User: Here are a Bacteroidota carboxymuconolactone decarboxylase-like domain-containing protein, possibly just one domain of it, and a 64-residue minibinder.

Target: MELKEVTLFETAAKYGIFSIGRRNPKVFDAFLNLAHEVMHPESAFTPLTRELLGAYVSKQFGCSFCHLGHLETAYAIGGEEVKSLVDYPSEELKPLFALADKVVANSVTEEDILSFLSLGYTEKHYEDVVFVCALFGFANRMVTGFGIEYDAKRDEASSRFLAKGYRMKN

Starting binder: GVTVQDVKDQSWYGLHDYLSDDDIQSVINGDGVLSDTDDDSAKDLQEVFKLEIEKYVEDAKAQQ

A model of the two together, with the target as the first chain:
């Protein structure tokens, strides 16, 4: 058997995120189901806030695909003005991003939890920040590990889809 | 040439939920005419898969 040179960029970088499911359909299906549950709960943060949080965390992880993609999703929901909020967060976003930094670093303390709740957020809000961070931790490593690169034409269409919901057809 | 089965064998996750065999053939032919849907979300994913197939077809032609 001849050993062939294998590069992740040849497998995934040619095409978008849906090509990952080509060889790993069960893992990818589980990922999409998780993403649907995390990004579209009806009760805590708005979809716009969750997208801005995902885009923020993706910038911190160094995943340009997820950063740019979820900035575009935030834009599709909230218009041009929201794109600056990752770099220049509103007073409302600052505590979310500060908590996210601790979650990403695996450094959350009881004091961090209590400080967040003291601002008037519920436990459900806290849980949502944790789950969004975890979801994007998985997504960022997956897309970066497969060498997926952002393509504006293709991935802006994906962002318009995600802005309406993460549920794909059966 | 590229066939509908060649495209389906690439196994993009979700492709068959959004593009029929006739849609795939239309993209291969360069017509760009896709099945109608009144679901704007479905239209956006149809566009994603159309662009992926177009790149696949273009790459296949470049290899000839």
């Amino acid at each position: 058997m001849e050993l062939k040179e294998v590069t992740l960029f040849e497998t995934a970088a040619k095409y978008g995120i849906f090509s990952i499911g080509r060889r790993n359909p069960k893992v990818f299906d589980a990922f999409l189901n998780l993403a649907h549950e995390v990004m579209h709960p009806e009760s805590a943060f708005t979809p716009l806030t969750r997208e801005l949080l995902g885009a923020y965390v993706s910038k911190q992880f160094g995943c340009s695909f997820c950063h740019l993609g979820h900035l575009e999703t935030a834009y599709a929901i909230g218009g041009e003005e929201v794109k600056s909020l990752v770099d220049y967060p509103s007073e409302e976003l600052k505590p979310l991003f500060a908590l996210a930094d601790k979650v990403v670093a695996n450094s959350v303390t009881e004091e961090d939890i209590l400080s967040f709740l003291s601002l008037g957020y519920t436990e459900k809000h806290y849980e949502d920040v944790v789950f969004v961070c975890a979801l994007f931790g998985f997504a960022n490593r997956m897309v970066t590990g497969f060498g997926i690169e952002y393509d504006a034409k293709r991935d802006e269409a994906s962002s318009r889809f995600l802005a309406k919901g993460y549920r794909m057809k059966n | 040439g590229v066939t509908v089965q060649d495209v389906k064998d690439q196994s993009w996750y979700g492709l068959h939920d959004y593009l029929s065999d006739d849609d795939i053939q239309s993209v291969i032919n360069g017509d760009g005419v896709l099945s109608d849907t009144d679901d704007d979300s479905a239209k956006d994913l149809q566009e994603v898969f159309k662009l992926e197939i177009e790149k696949y077809v273009e790459d296949a032609k470049a290899q000839q």

How does the binder sit?

Reply: It uses a loop and its third helix. In the loop, Trp12 lies against target Tyr15, Phe18 and Ser19, Tyr13 hydrogen-bonds to target Asp29 and the backbone of Phe18, and Tyr18 meets target Met168 and Lys169. On the helix, Leu45, Val48 and Phe49 gather around target Phe18. Binder Asp44 forms salt bridges with target Arg160 and Lys164, and binder Glu52 forms one with target Arg154.

All structures and outcomes here come from a structural model, so they are plausible predictions that no experiment has checked.

User: What does the edit D17M do to the binder?

Reply: It comes out level in the prediction, so the starting sequence remains the working design. In the binder's loop, Asp17 touches target Lys169, and the longer, nonpolar methionine also reaches Met168. Meanwhile binder Tyr13 stops packing against target Phe18, which may offset the added contact.

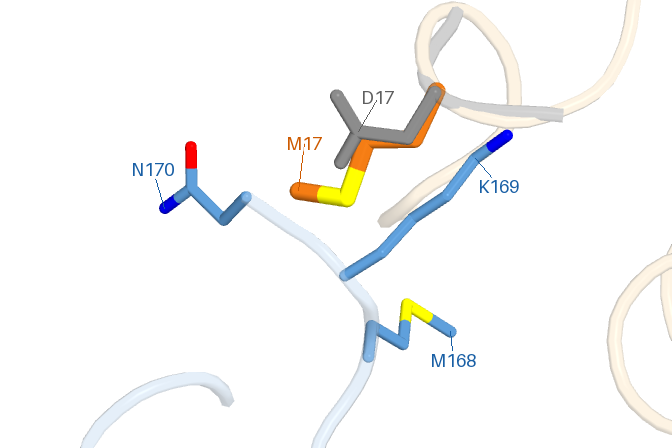
D17M beside target Met168, Lys169 and Asn170, with the old side chain gray, the new one orange and target residues blue. Only one of the repeated predictions is pictured each time, with dashes for its possible hydrogen bonds; only those that persist from model to model count as bonds in the text.

User: What about S41V/K55E?

Reply: The pair underperforms badly in silico and is dropped. Both sit on the binder's third helix, where Ser41 touches target Phe161 and Lys55 lies against target Lys14 and Tyr15. The variant cannot be placed reliably, so its contacts are unknown. Either the branched valine or the charge reversal could be responsible.

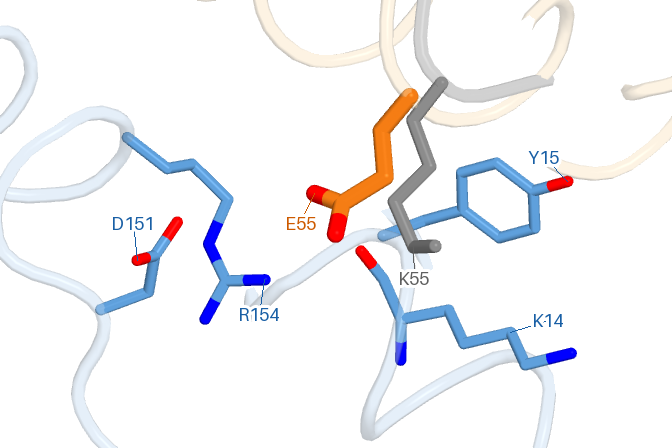
K55E with target Lys14, Tyr15, Asp151 and Arg154.

User: And L51K on its own?

Reply: It comes out far behind in the prediction, so the leucine stays. Binder Leu51 rests against target Lys153 and Arg154, whose long side chains offer nonpolar surface beneath their charged tips. With lysine, no dependable arrangement emerges, plausibly because its positive charge repels those two neighbours.

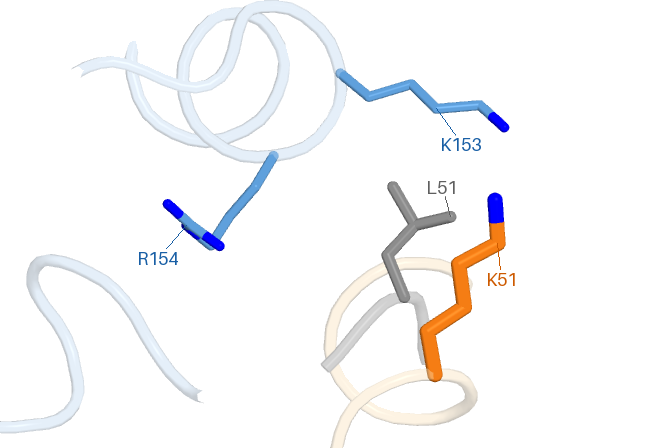
L51K next to target Lys153 and Arg154.

User: How does Y18M/D44V fare?

Reply: This step falls well behind the working design in silico and is discarded. Binder Tyr18 packs against target Met168 and hydrogen-bonds to the backbone of Lys169, while binder Asp44 pairs with target Arg160 and Lys164. Methionine lacks the hydroxyl and valine lacks the charge, but the variant's placement is uncertain and the two effects cannot be separated.

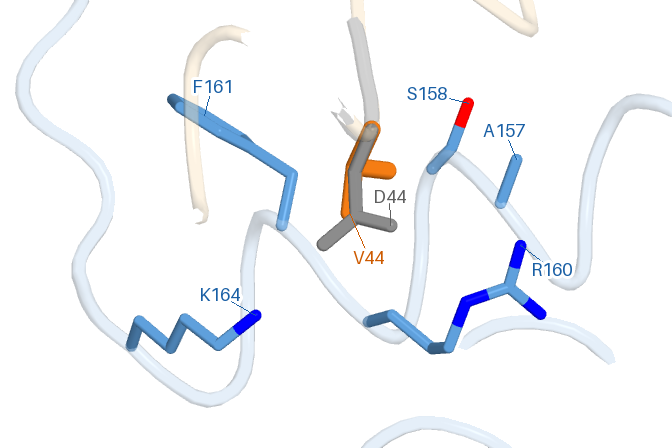
D44V laid onto the earlier design's pose, near target Arg160, Phe161 and Lys164.

User: What happens with Q10Y/E52M?

Reply: It outperforms the start in silico and becomes the working design. On the binder's first helix, Gln10 only grazes target Arg22. Tyrosine there lies against target Thr11 and Tyr15, hydrogen-bonds to Thr11 and makes a backbone hydrogen bond with Arg22.

At binder position 52, methionine gives up the salt bridge to target Arg154 and a hydrogen bond to the backbone of target Gly16, keeping Tyr15 and adding Phe18. A flexible nonpolar chain may suit those rings, though neither edit is tested alone. Elsewhere, binder Tyr13 gains target Pro25 and binder Ser11 loses target Arg22.

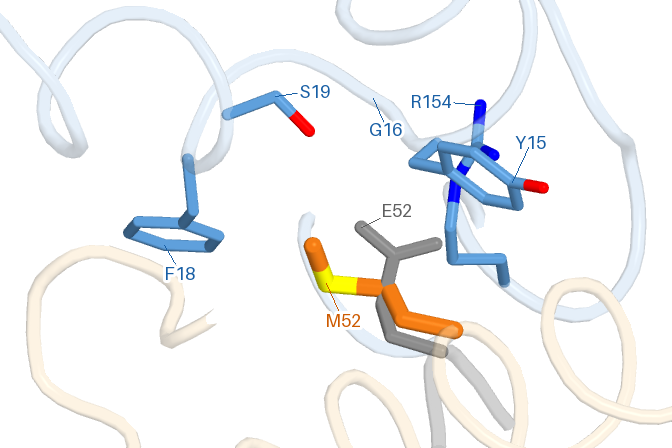
E52M among target Tyr15, Gly16, Phe18 and Arg154.

User: Does D39E change anything?

Reply: The prediction is essentially unchanged, and the edit is not kept. Asp39, in a binder loop, forms a salt bridge with target Lys169, whereas the longer glutamate only brushes target Asn170. That bridge therefore seems to contribute little.

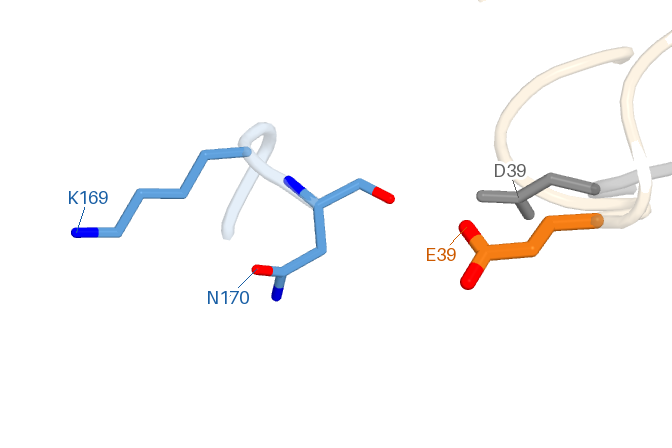
D39E near target Lys169 and Asn170.

User: How about V48L?

Reply: Leucine underperforms in silico, so valine is retained. Binder Val48 fits against target Phe18, Ala157 and Ser158. Leucine keeps Phe18 but trades the other two for Arg154, and binder Met52 loses its own contact with target Phe18. The site seems better suited to the smaller side chain.

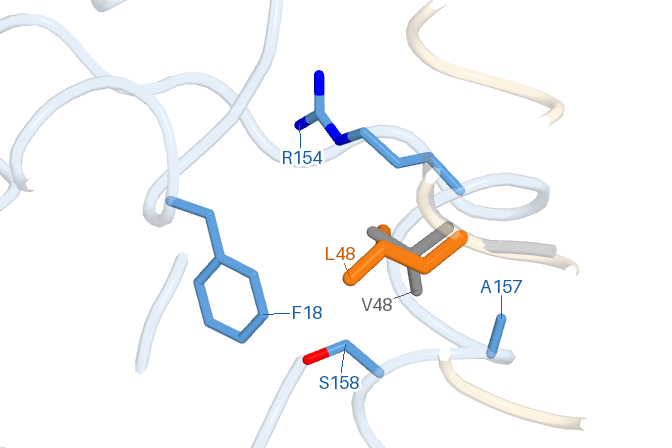
V48L with target Phe18, Arg154, Ala157 and Ser158.

User: What comes of H16K/A60V?

Reply: This pair comes out ahead in the prediction, and both edits join the working design. Binder loop position 16 has no lasting contact with the target as either histidine or lysine. Near the end of the third helix, Val60 reaches target Leu3, which alanine does not. Binder Asp17 also gains target Asn170, while binder Phe49 loses target Met168. The new nonpolar contact is a reasonable explanation, but an indirect effect of the lysine is also possible.

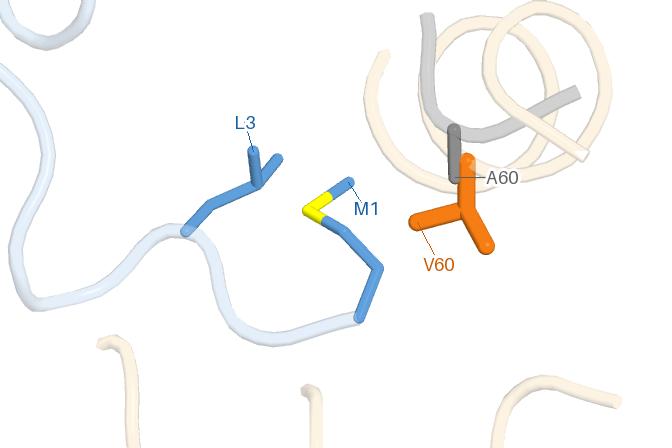
A60V beside target Met1 and Leu3.

User: What does D44W do?

Reply: It underperforms by a wide margin in silico and is set aside. Binder Asp44 packs against target Arg160 and Phe161 and bridges to Arg160 and Lys164. Tryptophan leaves the binder without a trustworthy placement, perhaps because a bulky, neutral ring fits poorly at this charged patch.

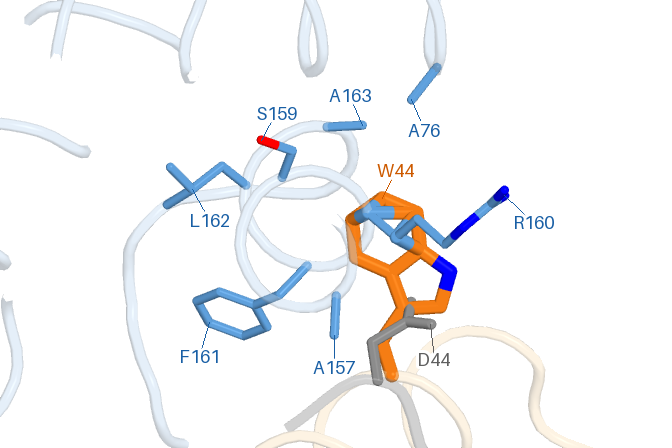
D44W with target residues including Ala157, Arg160 and Phe161.

User: And Y18F/L45W?

Reply: The prediction puts it far behind, and neither edit is kept. Phenylalanine removes the hydroxyl of binder Tyr18, the residue that hydrogen-bonds to the backbone of target Lys169. Binder Leu45 nestles among target Phe18, Phe161 and Met168, where tryptophan may be too large. The modelled complex is too uncertain to confirm either cause.

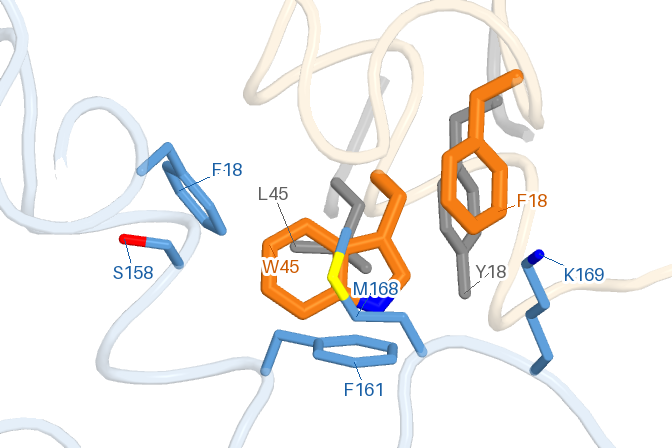
Y18F/L45W with target Phe18, Phe161, Met168 and Lys169.

User: What if the pairing is Y18F/K55E?

Reply: That comes out behind in the prediction, leaving the working design as it is. The binder's new Phe18 still touches target Met168 but loses Lys169, hydrogen bond included. Binder Glu55 lies against target Tyr15 just as lysine does, and binder Asp59 gains packing there. Binder Tyr10 loses target Lys4, and binder Tyr13 loses its backbone bond to target Phe18.

A less secure loop may explain the decline, although the charge reversal could contribute. Since this variant keeps a defined placement, S41V and L45W become likelier suspects in the earlier, larger setbacks.

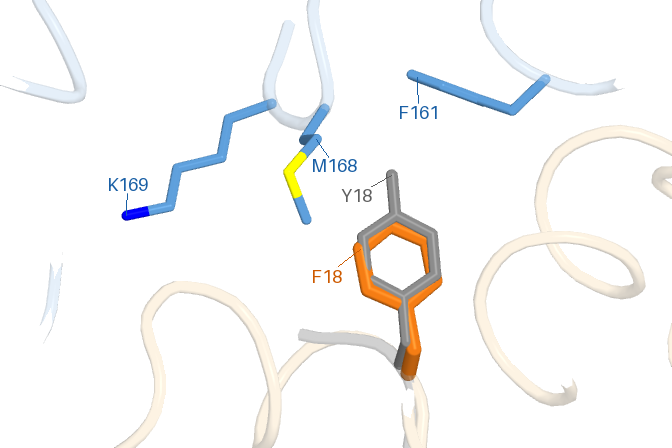
Y18F near target Phe161, Met168 and Lys169.

User: How does V48L/F49H compare?

Reply: It heavily underperforms the working design in silico and is rejected. Binder Leu48 again exchanges target Ala157 and Ser158 for Arg154. Binder Phe49 touches target Phe18, but the more polar histidine finds no consistent partner. New contacts from binder Gly1 and Asp6 to target Met1 appear, while binder Tyr10, Trp12 and Asp17 shed interactions. The drop exceeds that of V48L alone on an earlier design, suggesting that the phenylalanine matters.

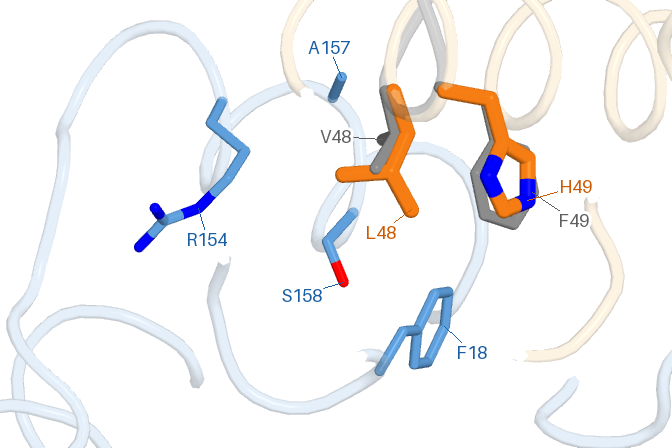
V48L/F49H with target Phe18, Arg154, Ala157 and Ser158.

User: What about K55Q/D59E?

Reply: This step ends up behind in the prediction and is not carried forward. Binder Gln55 keeps target Tyr15 and adds a hydrogen bond to Arg154. Binder Glu59 retains the salt bridge to target Lys14 but loses aspartate's hydrogen bond to Tyr15. Target Phe18 also loses its backbone bond with binder Tyr13 and its packing with binder Phe49, and binder Tyr10 leaves target Lys4. Those losses may outweigh the new bond.

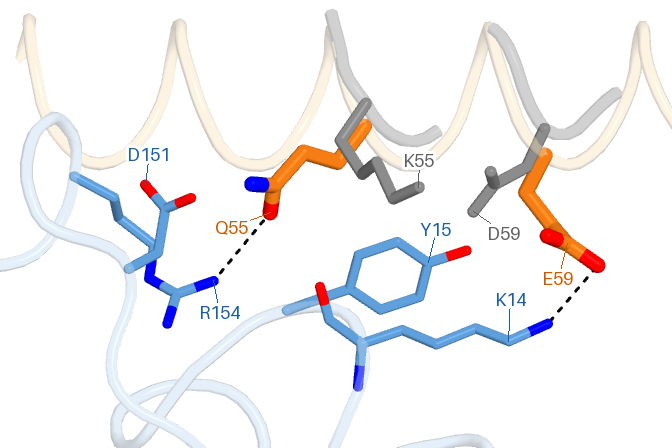
K55Q/D59E beside target Lys14, Tyr15 and Arg154.

User: And K43E?

Reply: The result is roughly a tie in silico, so lysine stays. Neither side chain at this position on the binder's third helix engages the target steadily, which probably explains why reversing the charge matters so little. Binder Phe49 regains target Met168, and binder Tyr10 loses target Lys4.

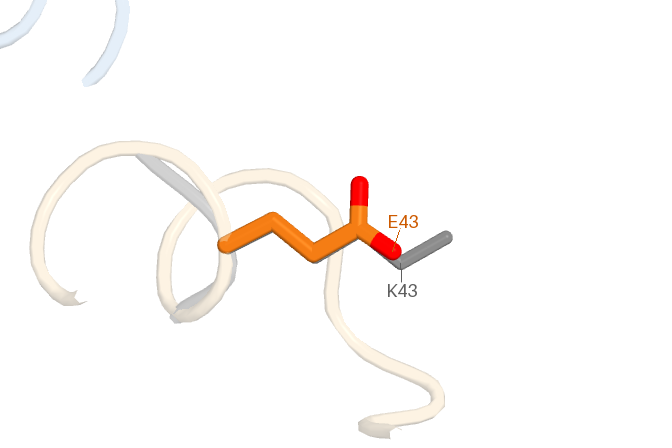
K43E, with no target residue close enough to be drawn.

User: What does Y10Q do?

Reply: Restoring glutamine outperforms the working design in silico, and the edit is adopted. Binder Tyr10 lies against target Lys4, Thr11 and Tyr15 and has a backbone hydrogen bond with Arg22, whereas glutamine simply hydrogen-bonds to Arg22. Binder Ser11 regains that arginine too, although binder Trp12, Tyr13 and Asp17 give up some interactions.

The contacts do not clearly explain the gain. It hints that E52M supplies the benefit of Q10Y/E52M, but the surrounding sequence differs between the two steps.

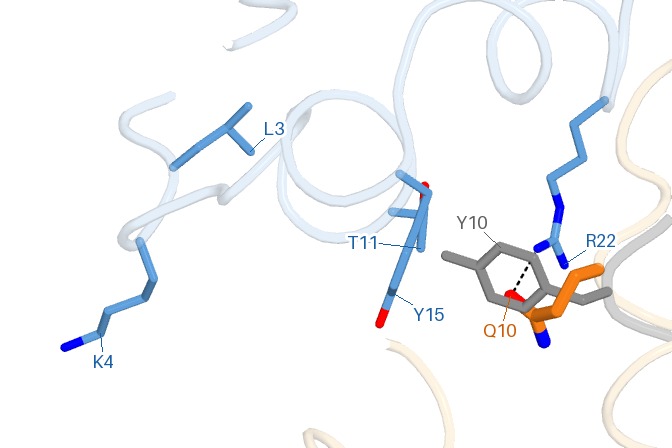
Y10Q with target Lys4, Thr11, Tyr15 and Arg22.

User: How does D44Y/M52H turn out?

Reply: It lands far behind in the prediction and is dropped. Tyrosine removes the binder's charge opposite target Arg160 and Lys164, and histidine replaces the methionine lying against target Tyr15. No reliable complex emerges. Trouble with a large ring at position 44 would agree with D44W, though histidine may share the blame.

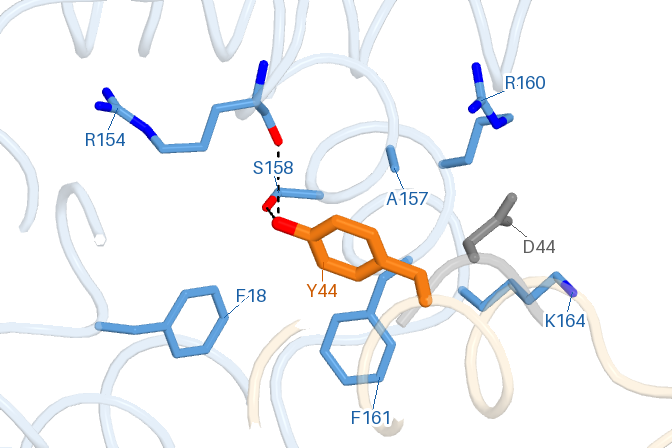
D44Y near target Arg160, Phe161 and Lys164.

User: And D44N/K55Q?

Reply: It runs about even with the working design in silico and is not adopted. Binder Asn44 loses the salt bridges but still packs against target Arg160 and Phe161 and hydrogen-bonds to Arg160. Binder Gln55 touches target Tyr15 as lysine does. Unless the edits offset each other, small size and polarity seem to matter more at position 44 than charge itself.

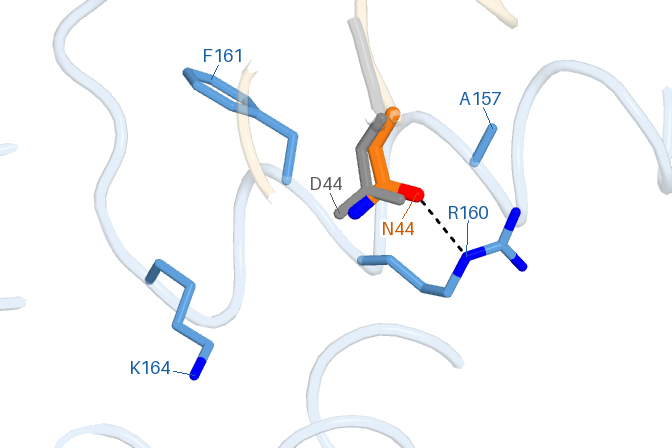
D44N with target Ala157, Arg160, Phe161 and Lys164.

User: Which design is best overall, and what does this target want from a binder?

Reply: The best carries H16K/E52M/A60V and comes out far ahead of the start in the prediction, with a confidently modelled interface.

Final binder: GVTVQDVKDQSWYGLKDYLSDDDIQSVINGDGVLSDTDDDSAKDLQEVFKLMIEKYVEDVKAQQ

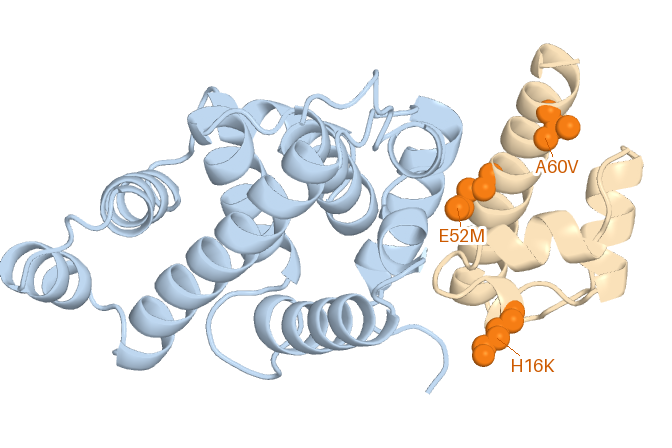
The whole final complex, with the target pale blue, the binder pale orange and the side chains that differ from the start as orange spheres.

The predictions favor a closely fitted nonpolar face on the binder's third helix: Leu45, Val48 and Phe49 around target Phe18, and Leu51 along target Lys153 and Arg154. Beside that face, they favor a small polar residue at binder position 44, aspartate or possibly asparagine, facing target Arg160.

Target Tyr15 is surrounded by binder Trp12, Met52, Lys55, Tyr56 and Asp59. Nonpolar side chains at binder positions 52 and 60 accompany predicted gains, though each arrives with another edit. In and near the binder's loop, the favored design keeps hydrogen bonds from Gln10 to target Arg22, Tyr13 to target Phe18 and Asp29, and Tyr18 to the backbone of target Lys169.

The predictions argue against lysine at binder position 51, leucine at 48 and a large ring at 44. Less certainly, because the evidence comes from paired edits, they also discourage valine at 41 or 44, tryptophan at 45, histidine at 49 and removing the hydroxyl at 18.